How do you grip a protein surface crowded with charges? This site on a putative pterin-4-alpha-carbinolamine dehydratase is rich in glutamate and aspartate, with a lysine, histidines and the N-terminal methionine among them. Charged groups are comfortable in water, so an antibody that buries them has to offer something in return.

Target: MAQLLGDAEIEAQASKLSGWTRQGFKLETTRKFKDFVEAIAFVNKLVEPAESAGHHPDIEVSYNKVKITLTTHDAGGLTQKDFDLATEISQIN

Starting antibody Fv: VH: QVQLVQSGAEVKKPGSSVKVSCKASGYNFKFSVISWVRQAPGQGLEYLGYIYVFSGKTNYNEKFKGRVTITADKSTSTAYMELSSLRSEDTAVYYCARFKDDDESPDAIDVWGQGTMVTVSS VL: DVVMTQSPLSLPVTLGQPASISCRSSQSLLLSNGYNRLNWFQQRPGQSPRRLIYKASNRDSGVPDRFSGSGSGTDFTLKISRVEAEDVGVYYCMQDVGNIATFGQGTKLEIK

The two are predicted to dock like this:
């Protein structure tokens, strides 16, 4: 079900996710790495969880920084699948 | 191939509980959304609720709230639906189904289990 | 929540002739992103339901092209251009916009 989460539920779940910020209808995080090689290595680790979840973040690489943005386009905002994938991504170094 | 295999038929007395299992195979269950739907004899389909397996978050049809509990066990790739305080009106075939929540493909129930007949009689 | 109303509830059809099933929702199923969250299922006698159409008009994999879906907002139609014997069964529309999914009452298609 692509059910939009209410603001109270978004706040509750976001408070449990270190390093993620709600930006309107999106959930974002930025990670910094030693260099471009390590940033790309991290991006490659995102492939398996995204494919497994059937849910793909927007990924932006700027040298040693990787910005990850999650939203559910079909619902027009944040759903449980955004938070489930964000939680999994948070376990990746 | 994706399969959902349900536990066998049950005969229950009014006031008791039933727990139906739904074992998934052929895909990664970790991020699955499992729905439960029932069909009384000669009647249409009625949605009970669903679970996001990863988080354990559930959503229930208000008609059944308080009597239905949906759970999942990631380690065995199995979802469960328990219905308590059974009545004769709960006699039905109970289906589990995968709700496909993929960005690239349809957001709908795409795979159904074979169904579990639950008969409630004295 | 969202009430789905099908018509007709019984649909006797001559082999090889077209069939049409209507589904109406109590709320719009059209999301701001342009997608209609309306699905069609077929249940053959003694079988589990199977998906035919998603997002109002997209055929699922393996569904014959004689099946088509159309409509938007609150009014939707499933059409079978030429009914075959294997099409006997009950057809359900389903919405998944509301808090919980709901089904239409079902349309029983029979060969007369």
């Amino acid at each position: 079900m692509a059910q939009l989460l209410g603001d109270a539920e978004i706040e509750a779940q976001a408070s449990k996710l270190s390093g993620w910020t709600r930006q309107g209808f999106k959930l974002e995080t930025t990670r910094k790495f030693k260099d471009f090689v390590e940033a790309i290595a991290f991006v490659n680790k995102l492939v398996e969880p995204a494919e497994s979840a059937g849910h793909h973040p927007d990924i932006e690489v700027s040298y040693n920084k990787v910005k990850i943005t999650l939203t559910t386009h079909d619902a027009g905002g944040l759903t449980q699948k955004d938070f489930d994938l964000a939680t999994e991504i948070s376990q990746i170094n | 191939q994706v399969q959902l295999v349900q536990s066998g038929a049950e005969v229950k007395k009014p006031g008791s509980s039933v727990k139906v299992s739904c074992k998934a195979s052929g895909y990664n269950f970790k991020f699955s959304v499992i729905s439960w739907v029932r069909q009384a004899p000669g009647q249409g389909l009625e949605y009970l609720g669903y679970i996001y397996v990863f988080s354990g978050k559930t959503n229930y049809n208000e008609k059944f709230k308080g009597r239905v509990t949906i759970t999942a066990d990631k380690s065995t790739s199995t979802a469960y639906m328990e219905l308590s305080s059974l009545r004769s009106e709960d006699t039905a075939v109970y289906y589990c189904a995968r709700f496909k929540d993929d960005d690239e493909s349809p957001d709908a129930i795409d795979v159904w289990g074979q169904g579990t007949m639950v008969t409630v009689s004295s | 929540d969202v009430v789905m109303t099908q018509s007709p509830l019984s649909l006797p059809v001559t082999l090889g002739q077209p069939a049409s099933i209507s589904c109406r929702s109590s709320q719009s199923l059209l999301l701001s992103n342009g997608y209609n969250r309306l699905n069609w299922f077929q249940q053959r006698p003694g079988q589990s339901p199977r998906r035919l159409i998603y997002k109002a008009s997209n055929r699922d994999s393996g569904v014959p092209d004689r099946f088509s879906g159309s409509g938007s907002g609150t009014d939707f139609t499933l059409k079978i251009s030429r009914v075959e014997a294997e099409d006997v069964g009950v057809y359900y529309c389903m919405q998944d916009v509301g808090n919980i999914a709901t089904f239409g009452q079902g349309t029983k298609l029979e060969i007369k």

Nothing here is measured in a lab: every structure and outcome is a computed prediction. Antibody residues are marked HC (heavy chain) or LC (light chain) and numbered sequentially along each chain, while unmarked residues belong to the target. Each step mutates the baseline, the best design so far, and is compared with it.

## Step 1: HC 52 and 101, LC 31

Q: Do HC Y52T, HC D101G and LC L31I weaken the interaction?

A: Yes, the predicted interaction is far weaker, and the baseline stays. HC Tyr52 lies against Gln80, HC Asp101 forms a salt bridge with Lys81, and LC Leu31 grazes Asp74. Removing the ring and the charge plausibly hurts, but the variant cannot be placed reliably, so its contacts are unknown.

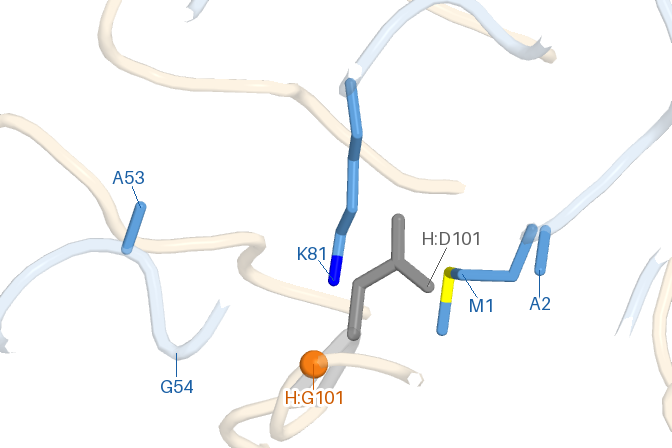
HC D101G, with the old side chain gray, the new residue orange, and target residues including Gly54 and Lys81 blue. In every panel, a dashed line is a polar contact in that particular model; the text counts only contacts that most of the models share.

## Step 2: HC 57 and 104, LC 31

Q: Could HC K57R, HC E104Q and LC L31D boost affinity?

A: No, they are expected to reduce it, and are dropped. HC Arg57 reproduces the lysine's salt bridge to Glu9 and its contact with Gln80, while neither HC Gln104 nor LC Asp31 finds a lasting partner. LC Asp96 loses touch with Met1. Adding an acid near Asp74 may also cost something.

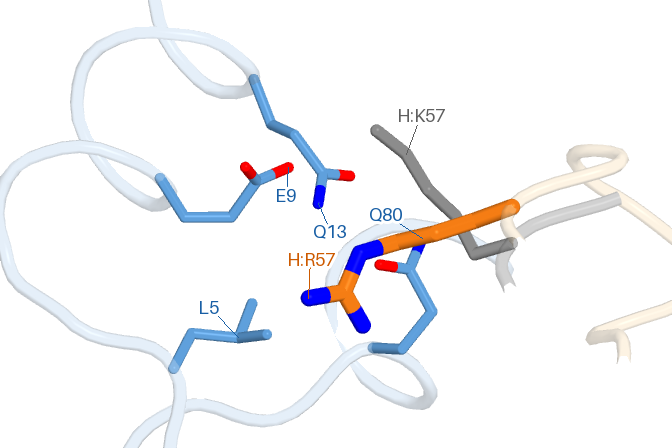
HC K57R beside Glu9 and Gln80.

## Step 3: HC 104, LC 31 and 37

Q: What's the call on HC E104R, LC L31F and LC R37Y: keep, cut, or indifferent?

A: Keep; predicted binding improves, making this the baseline. Where HC Glu104 has no steady partner, arginine pairs with Glu51, hydrogen-bonds to its backbone and leans on His56. Glancing light-chain contacts become real packing: LC Phe31 covers Met1, Asp74 and Ala75, and LC Tyr37 meets Met1. LC Asp96 also gains a hydrogen bond to Met1's backbone. Both charge matching and aromatic rings around methionine could contribute.

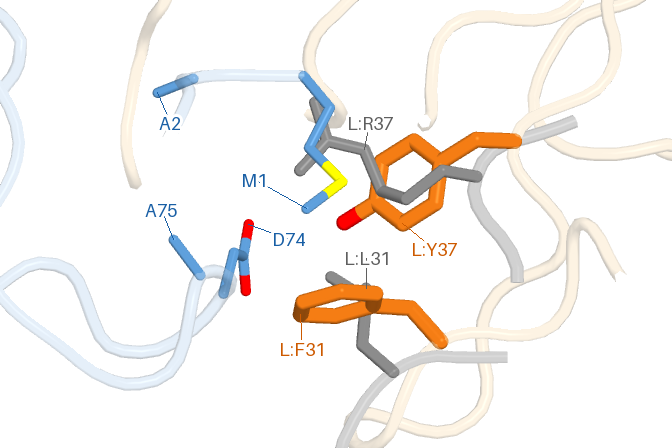
LC L31F and LC R37Y with Met1, Asp74 and Ala75.

## Step 4: HC 57 and 99, LC 97

Q: Will the target be bound less tightly after HC K57Y, HC F99I and LC V97F?

A: No, about equally tightly in the prediction, so the baseline stands. HC Tyr57 trades the Glu9 salt bridge for packing across Leu5, Glu9 and Gln80. HC Ile99 still reaches Met1, but LC Phe31 and LC Tyr37 no longer do. A backbone hydrogen bond to Gln3 passes from LC 97 to LC Asn99. Gains and losses may cancel.

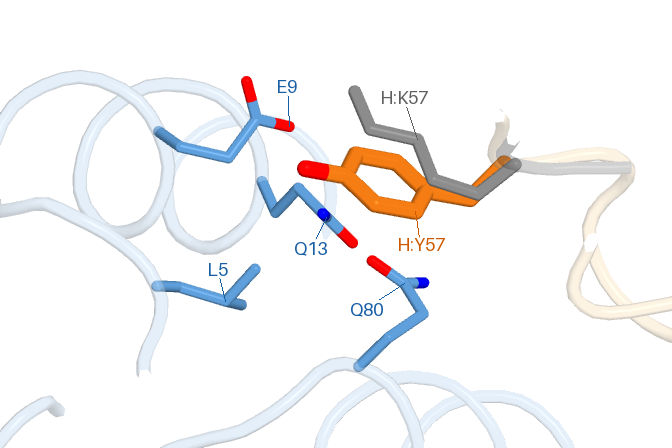
HC K57Y with Leu5, Glu9 and Gln80.

## Step 5: HC 99, LC 33 and 96

Q: Could HC F99M, LC N33L and LC D96V weaken the interaction?

A: Yes, modelled binding weakens, and none is kept. LC Leu33 rests against His73 and Asp74 but cannot make asparagine's hydrogen bond to the Asp74 backbone. HC Met99 retains contact with Met1, whereas LC Val96 nearly loses it. Other heavy-chain residues pick up Met1, but HC Arg104 loses its bonds to Glu51. The lost polar pairings may outweigh the gains.

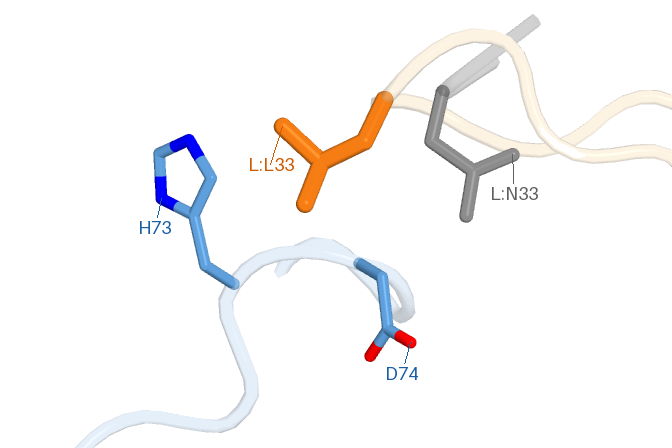
LC N33L next to His73 and Asp74.

## Step 6: HC 57, LC 60 and 99

Q: Do HC K57Y, LC D60A and LC N99S weaken the interaction?

A: No, the predicted interaction tightens, and all three join the baseline. HC Tyr57 again gives up the salt bridge and spreads over Leu5, Glu9 and Gln80, this time with no loss around Met1. LC 60 has no stable contact before or after, and LC 99 still only brushes Gln3. The ring's broad surface is the visible explanation, though removing an acid might also suit this acidic site.

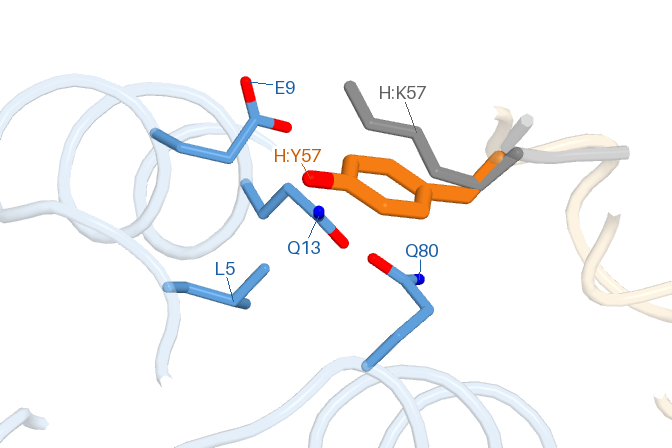
HC K57Y among Leu5, Glu9, Gln13 and Gln80.

## Step 7: HC 107, LC 98 and 99

Q: Could HC D107E, LC G98Q and LC S99N boost binding?

A: No, computed binding falls, so the baseline holds. HC Glu107 avoids the aspartate's close approach to the like-charged Asp74. LC Gln98 preserves a backbone hydrogen bond to Gln3, and LC Asn99 gains one as LC Val97 loses its own. These contacts don't explain the decline.

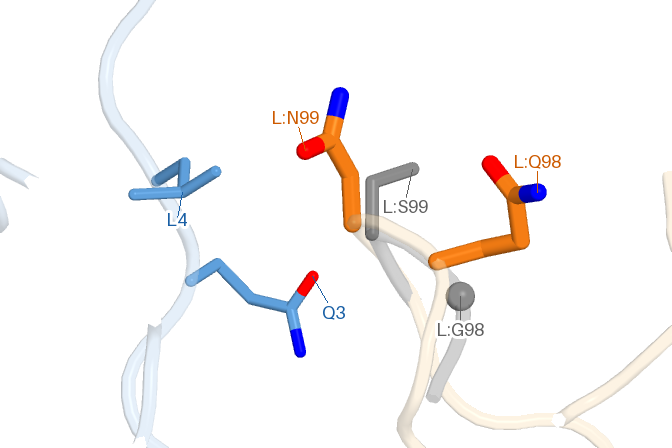
LC G98Q and LC S99N near Gln3 and Leu4.

## Step 8: LC 97, 98 and 99

Q: Keep, cut, or indifferent on LC V97T, LC G98H and LC S99D?

A: Cut; predicted binding worsens. LC 97 and LC 98 surrender their backbone hydrogen bonds to Gln3, and LC Asp96 and LC Asp99 take over. The shifted arrangement may fit less well, or the extra negative charge may be unwelcome.

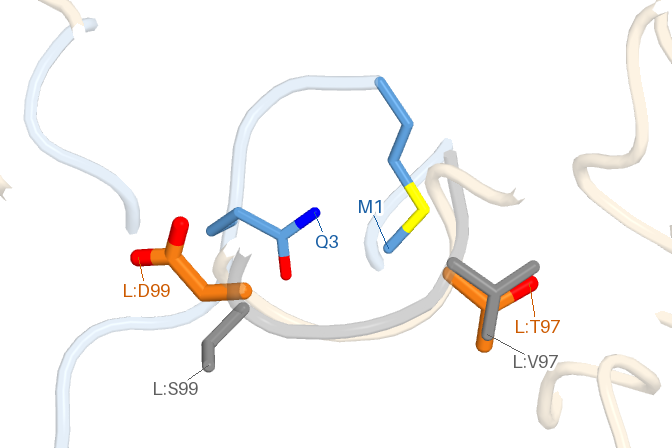
LC V97T and LC S99D with Met1 and Gln3.

## Step 9: HC 31, 52 and 101

Q: Will the target be held less tightly after HC F31D, HC Y52R and HC D101G?

A: Yes, far less tightly by prediction, and all are discarded. No dependable structure emerges. In the baseline, HC Phe31 spans Ser52, Ala53, Asp84 and Glu88, so aspartate would put a charge beside acids. The HC Tyr52 ring against Gln80 and the HC Asp101 charge facing Lys81 are removed too.

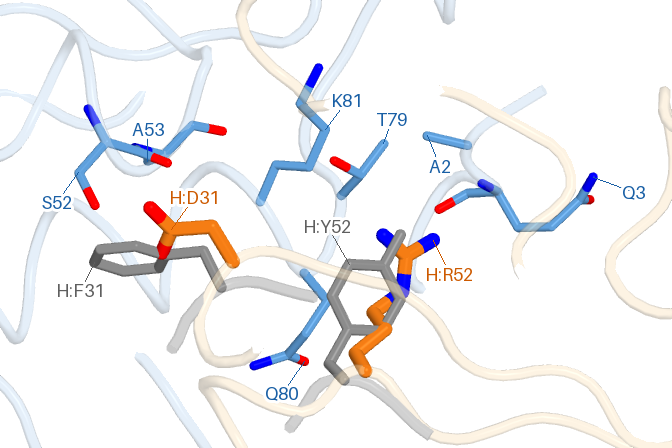
HC Y52R and HC F31D laid onto the earlier design's pose, near Ser52, Ala53 and Gln80.

## Step 10: HC 57, LC 37 and 97

Q: Could HC Y57F, LC Y37D and LC V97F weaken the interaction?

A: Yes, they are predicted to, leaving the baseline unchanged. HC Phe57 covers the same residues as tyrosine. LC Asp37 still touches Met1, though a carboxylate is probably a poorer neighbour for methionine than a ring. LC Phe97 loses the backbone bond to Gln3, and new HC Asp107 contacts with Met1 and Ala2 apparently don't compensate.

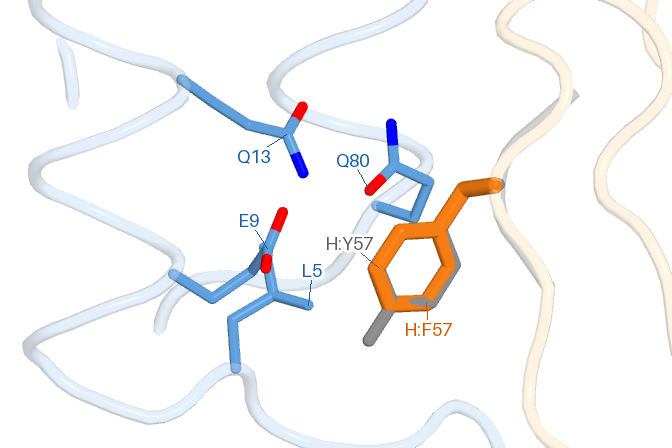
HC Y57F against Leu5, Glu9 and Gln80.

## Step 11: HC 103 and 107, LC 97

Q: Do HC D103Q, HC D107Y and LC V97L loosen the interaction?

A: Yes, modelled binding drops sharply, and none carries forward. HC Asp103 hydrogen-bonds to Gly54 and His56, nestles against His55 and pairs with Lys81. Neutral, longer glutamine keeps bonds to Gly54 and His56 but loses the salt bridge and His55, a plausible cause. HC Tyr107 finds no partner, and LC Leu97 exchanges the Gln3 bond for contact with Met1.

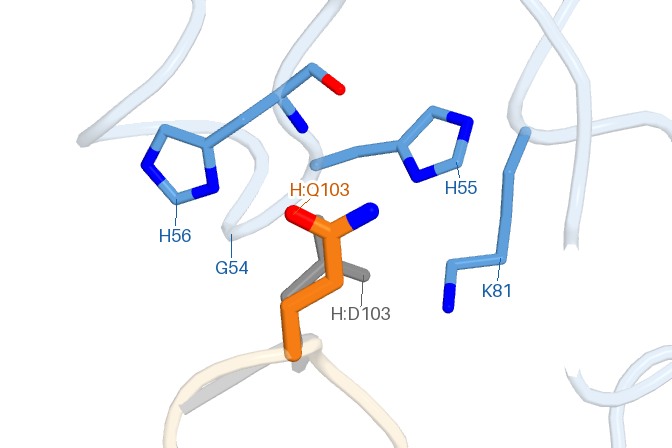
HC D103Q with Gly54, His55, His56 and Lys81.

## Step 12: HC 31 and 101, LC 99

Q: Could HC F31E, HC D101Y and LC S99N raise affinity?

A: No, predicted affinity is far lower, and the baseline remains. With no trustworthy pose, the old contacts are the only guide. HC Glu31 would face Asp84 and Glu88, and HC Tyr101 cannot form a salt bridge with Lys81. LC Ser99 has only a faint Gln3 contact to lose.

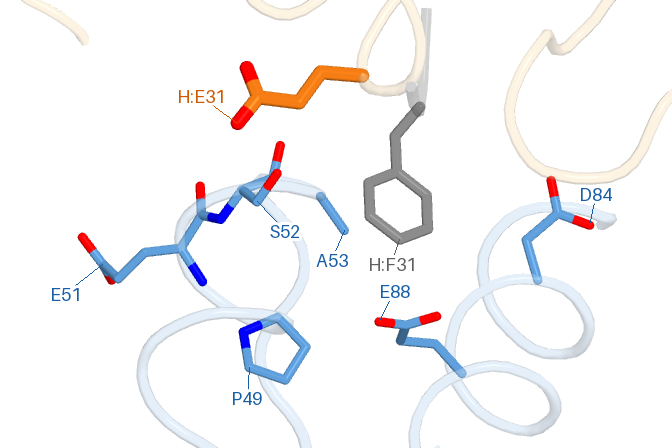
HC F31E superimposed on the earlier design's pose, near Ser52, Asp84 and Glu88.

## Step 13: LC 31, 33 and 99

Q: What's the verdict on LC F31Y, LC N33D and LC S99D: keep, cut, or indifferent?

A: Cut; computed binding worsens. LC Tyr31 keeps the ring's packing and adds a hydrogen bond to Ala75's backbone, while LC 99 still skims Gln3. But LC Asp33 replaces a hydrogen bond to Asp74's backbone with a negative charge beside that acid. Repulsion is the likeliest explanation.

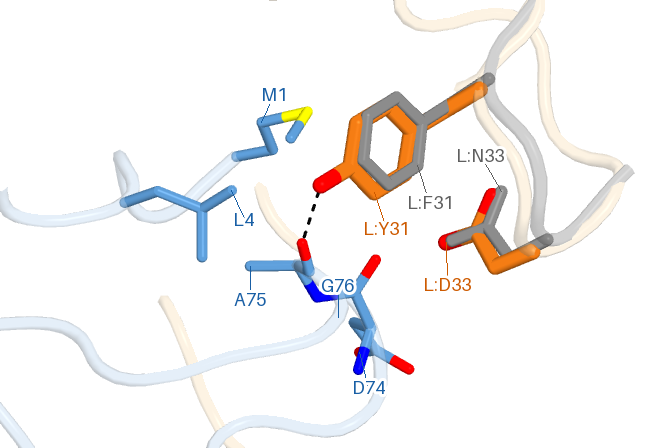
LC F31Y and LC N33D around Met1, Asp74 and Ala75.

## Step 14: HC 54, 57 and 102

Q: Will the target be bound less tightly after HC F54S, HC Y57V and HC D102R?

A: Yes, the predicted hold is much weaker, so these are dropped. HC Ser54 retains Asp84 but loses Thr87 and Glu88, and HC Val57 retains Gln80 but loses Leu5 and Glu9. HC Arg102 leaves Gly54 for a salt bridge with Glu51, and neighbouring contacts shift. The new pairing seems a poor exchange for the rings' coverage.

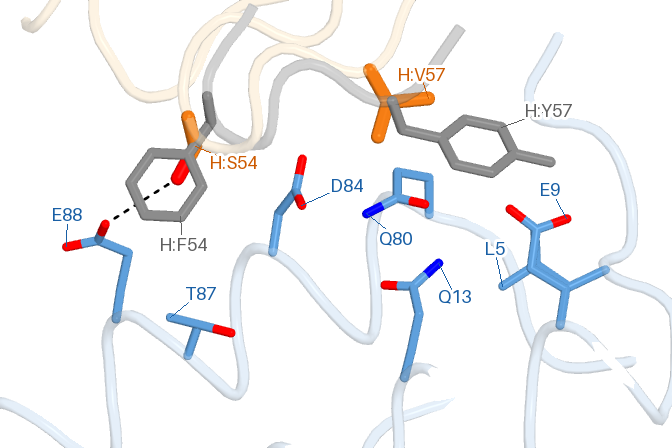
HC Y57V and HC F54S with Leu5, Glu9, Gln80, Asp84, Thr87 and Glu88.

## Step 15: HC 30, 57 and 104

Q: Could HC K30N, HC Y57S and HC R104K weaken the interaction?

A: Yes, they are expected to weaken it greatly, and the baseline stays. The complex is too uncertain to read. Asparagine lacks the charge that pairs HC Lys30 with Glu88, and serine lacks the reach of HC Tyr57. HC Lys104 stays positive but may not match arginine's flat, hydrogen-bonding tip against Glu51 and His56.

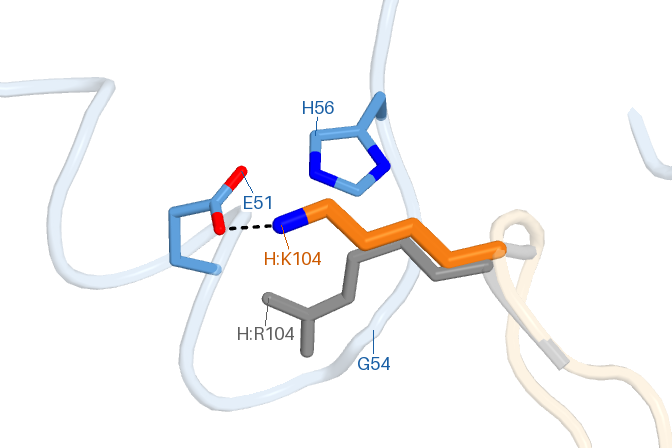
HC R104K beside Glu51, Gly54 and His56.

## Step 16: HC 99 and 107, LC 97

Q: Do HC F99I, HC D107E and LC V97F weaken the interaction?

A: No, the modelled interaction tightens, and this becomes the baseline. HC Ile99 lets go of Met1, HC Glu107 no longer crowds Asp74, and LC Phe97 keeps the backbone bond to Gln3. Elsewhere, HC Asp103 gains a hydrogen bond to His55 and LC Ser99 settles against Gln3, while LC Asp96 loses a bond to Met1. Reduced repulsion may help, but each mutation also appears in an earlier flat or losing combination, so context seems to matter.

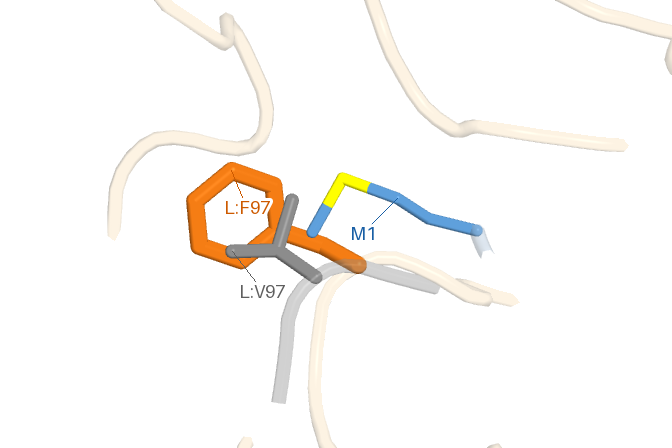
LC V97F shown with Met1.

## Step 17: HC 52 and 103, LC 96

Q: Could HC Y52D, HC D103N and LC D96Y boost affinity?

A: No, computed affinity falls steeply, and none is retained. There is no credible pose to inspect. HC Asn103 has aspartate's shape without the charge for Lys81, HC Asp52 removes the ring against Gln80, and bulky LC Tyr96 might disturb the backbone pairing with Met1.

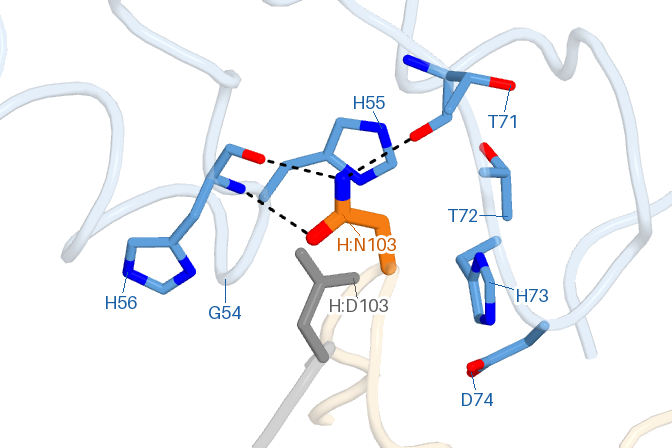
HC D103N near Gly54, His55 and His56.

## Step 18: HC 31, 52 and 101

Q: Keep, cut, or indifferent on HC F31E, HC Y52Q and HC D101Q?

A: Cut; predicted binding is far worse, and the antibody's placement is unresolved. As in step 9, the rings facing Ala53 and Gln80 disappear together with a charged partner for Lys81. Glutamine can hydrogen-bond, but presumably replaces neither an aromatic face nor a salt bridge.

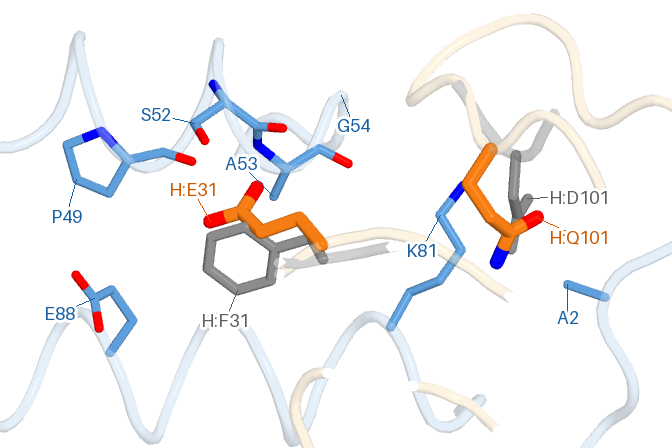
HC F31E and HC D101Q overlaid on the earlier design's pose, near Ala53, Lys81 and Glu88.

## The resulting design

The best design comes from step 16, and its predicted binding is far better than the start's. It carries HC K57Y, F99I, E104R and D107E, plus LC L31F, R37Y, D60A, V97F and N99S.

Final sequence: VH: QVQLVQSGAEVKKPGSSVKVSCKASGYNFKFSVISWVRQAPGQGLEYLGYIYVFSGYTNYNEKFKGRVTITADKSTSTAYMELSSLRSEDTAVYYCARIKDDDRSPEAIDVWGQGTMVTVSS VL: DVVMTQSPLSLPVTLGQPASISCRSSQSLLFSNGYNYLNWFQQRPGQSPRRLIYKASNRASGVPDRFSGSGSGTDFTLKISRVEAEDVGVYYCMQDFGSIATFGQGTKLEIK

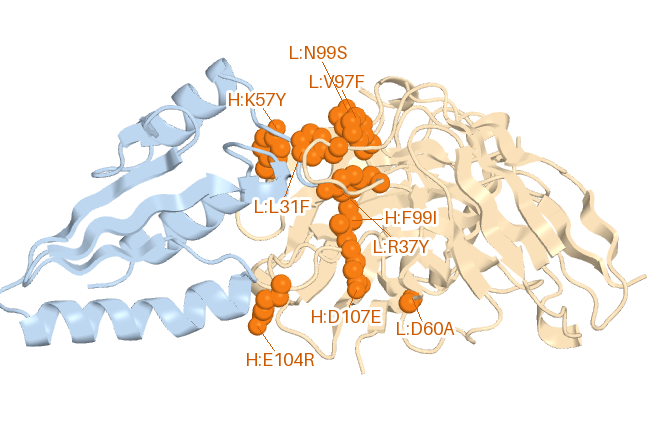
The whole final complex, with the target pale blue, the binder pale orange, and side chains that differ from the start as orange spheres.

Because the mutations come in groups, individual preferences are inferences. The predictions favor charges matched locally: HC Asp101 and HC Asp103 for Lys81, HC Arg104 for Glu51, and HC Lys30 for Glu88. HC Asp103 also ties down the loop from Gly54 to His56. Around these, they favor aromatic rings at HC 31, 52, 54 and 57, lying over the target's helices.

On the light chain, the predictions favor rings at LC 31 and LC 37 around Met1, a neutral hydrogen-bond donor at LC 33 for Asp74's backbone, and a loop at LC 96 to 98 whose backbone can reach Met1 and Gln3. They disfavor shrinking the rings over the helices, neutralizing the partners of Lys81, and placing acids close to Asp74, Asp84 or Glu88.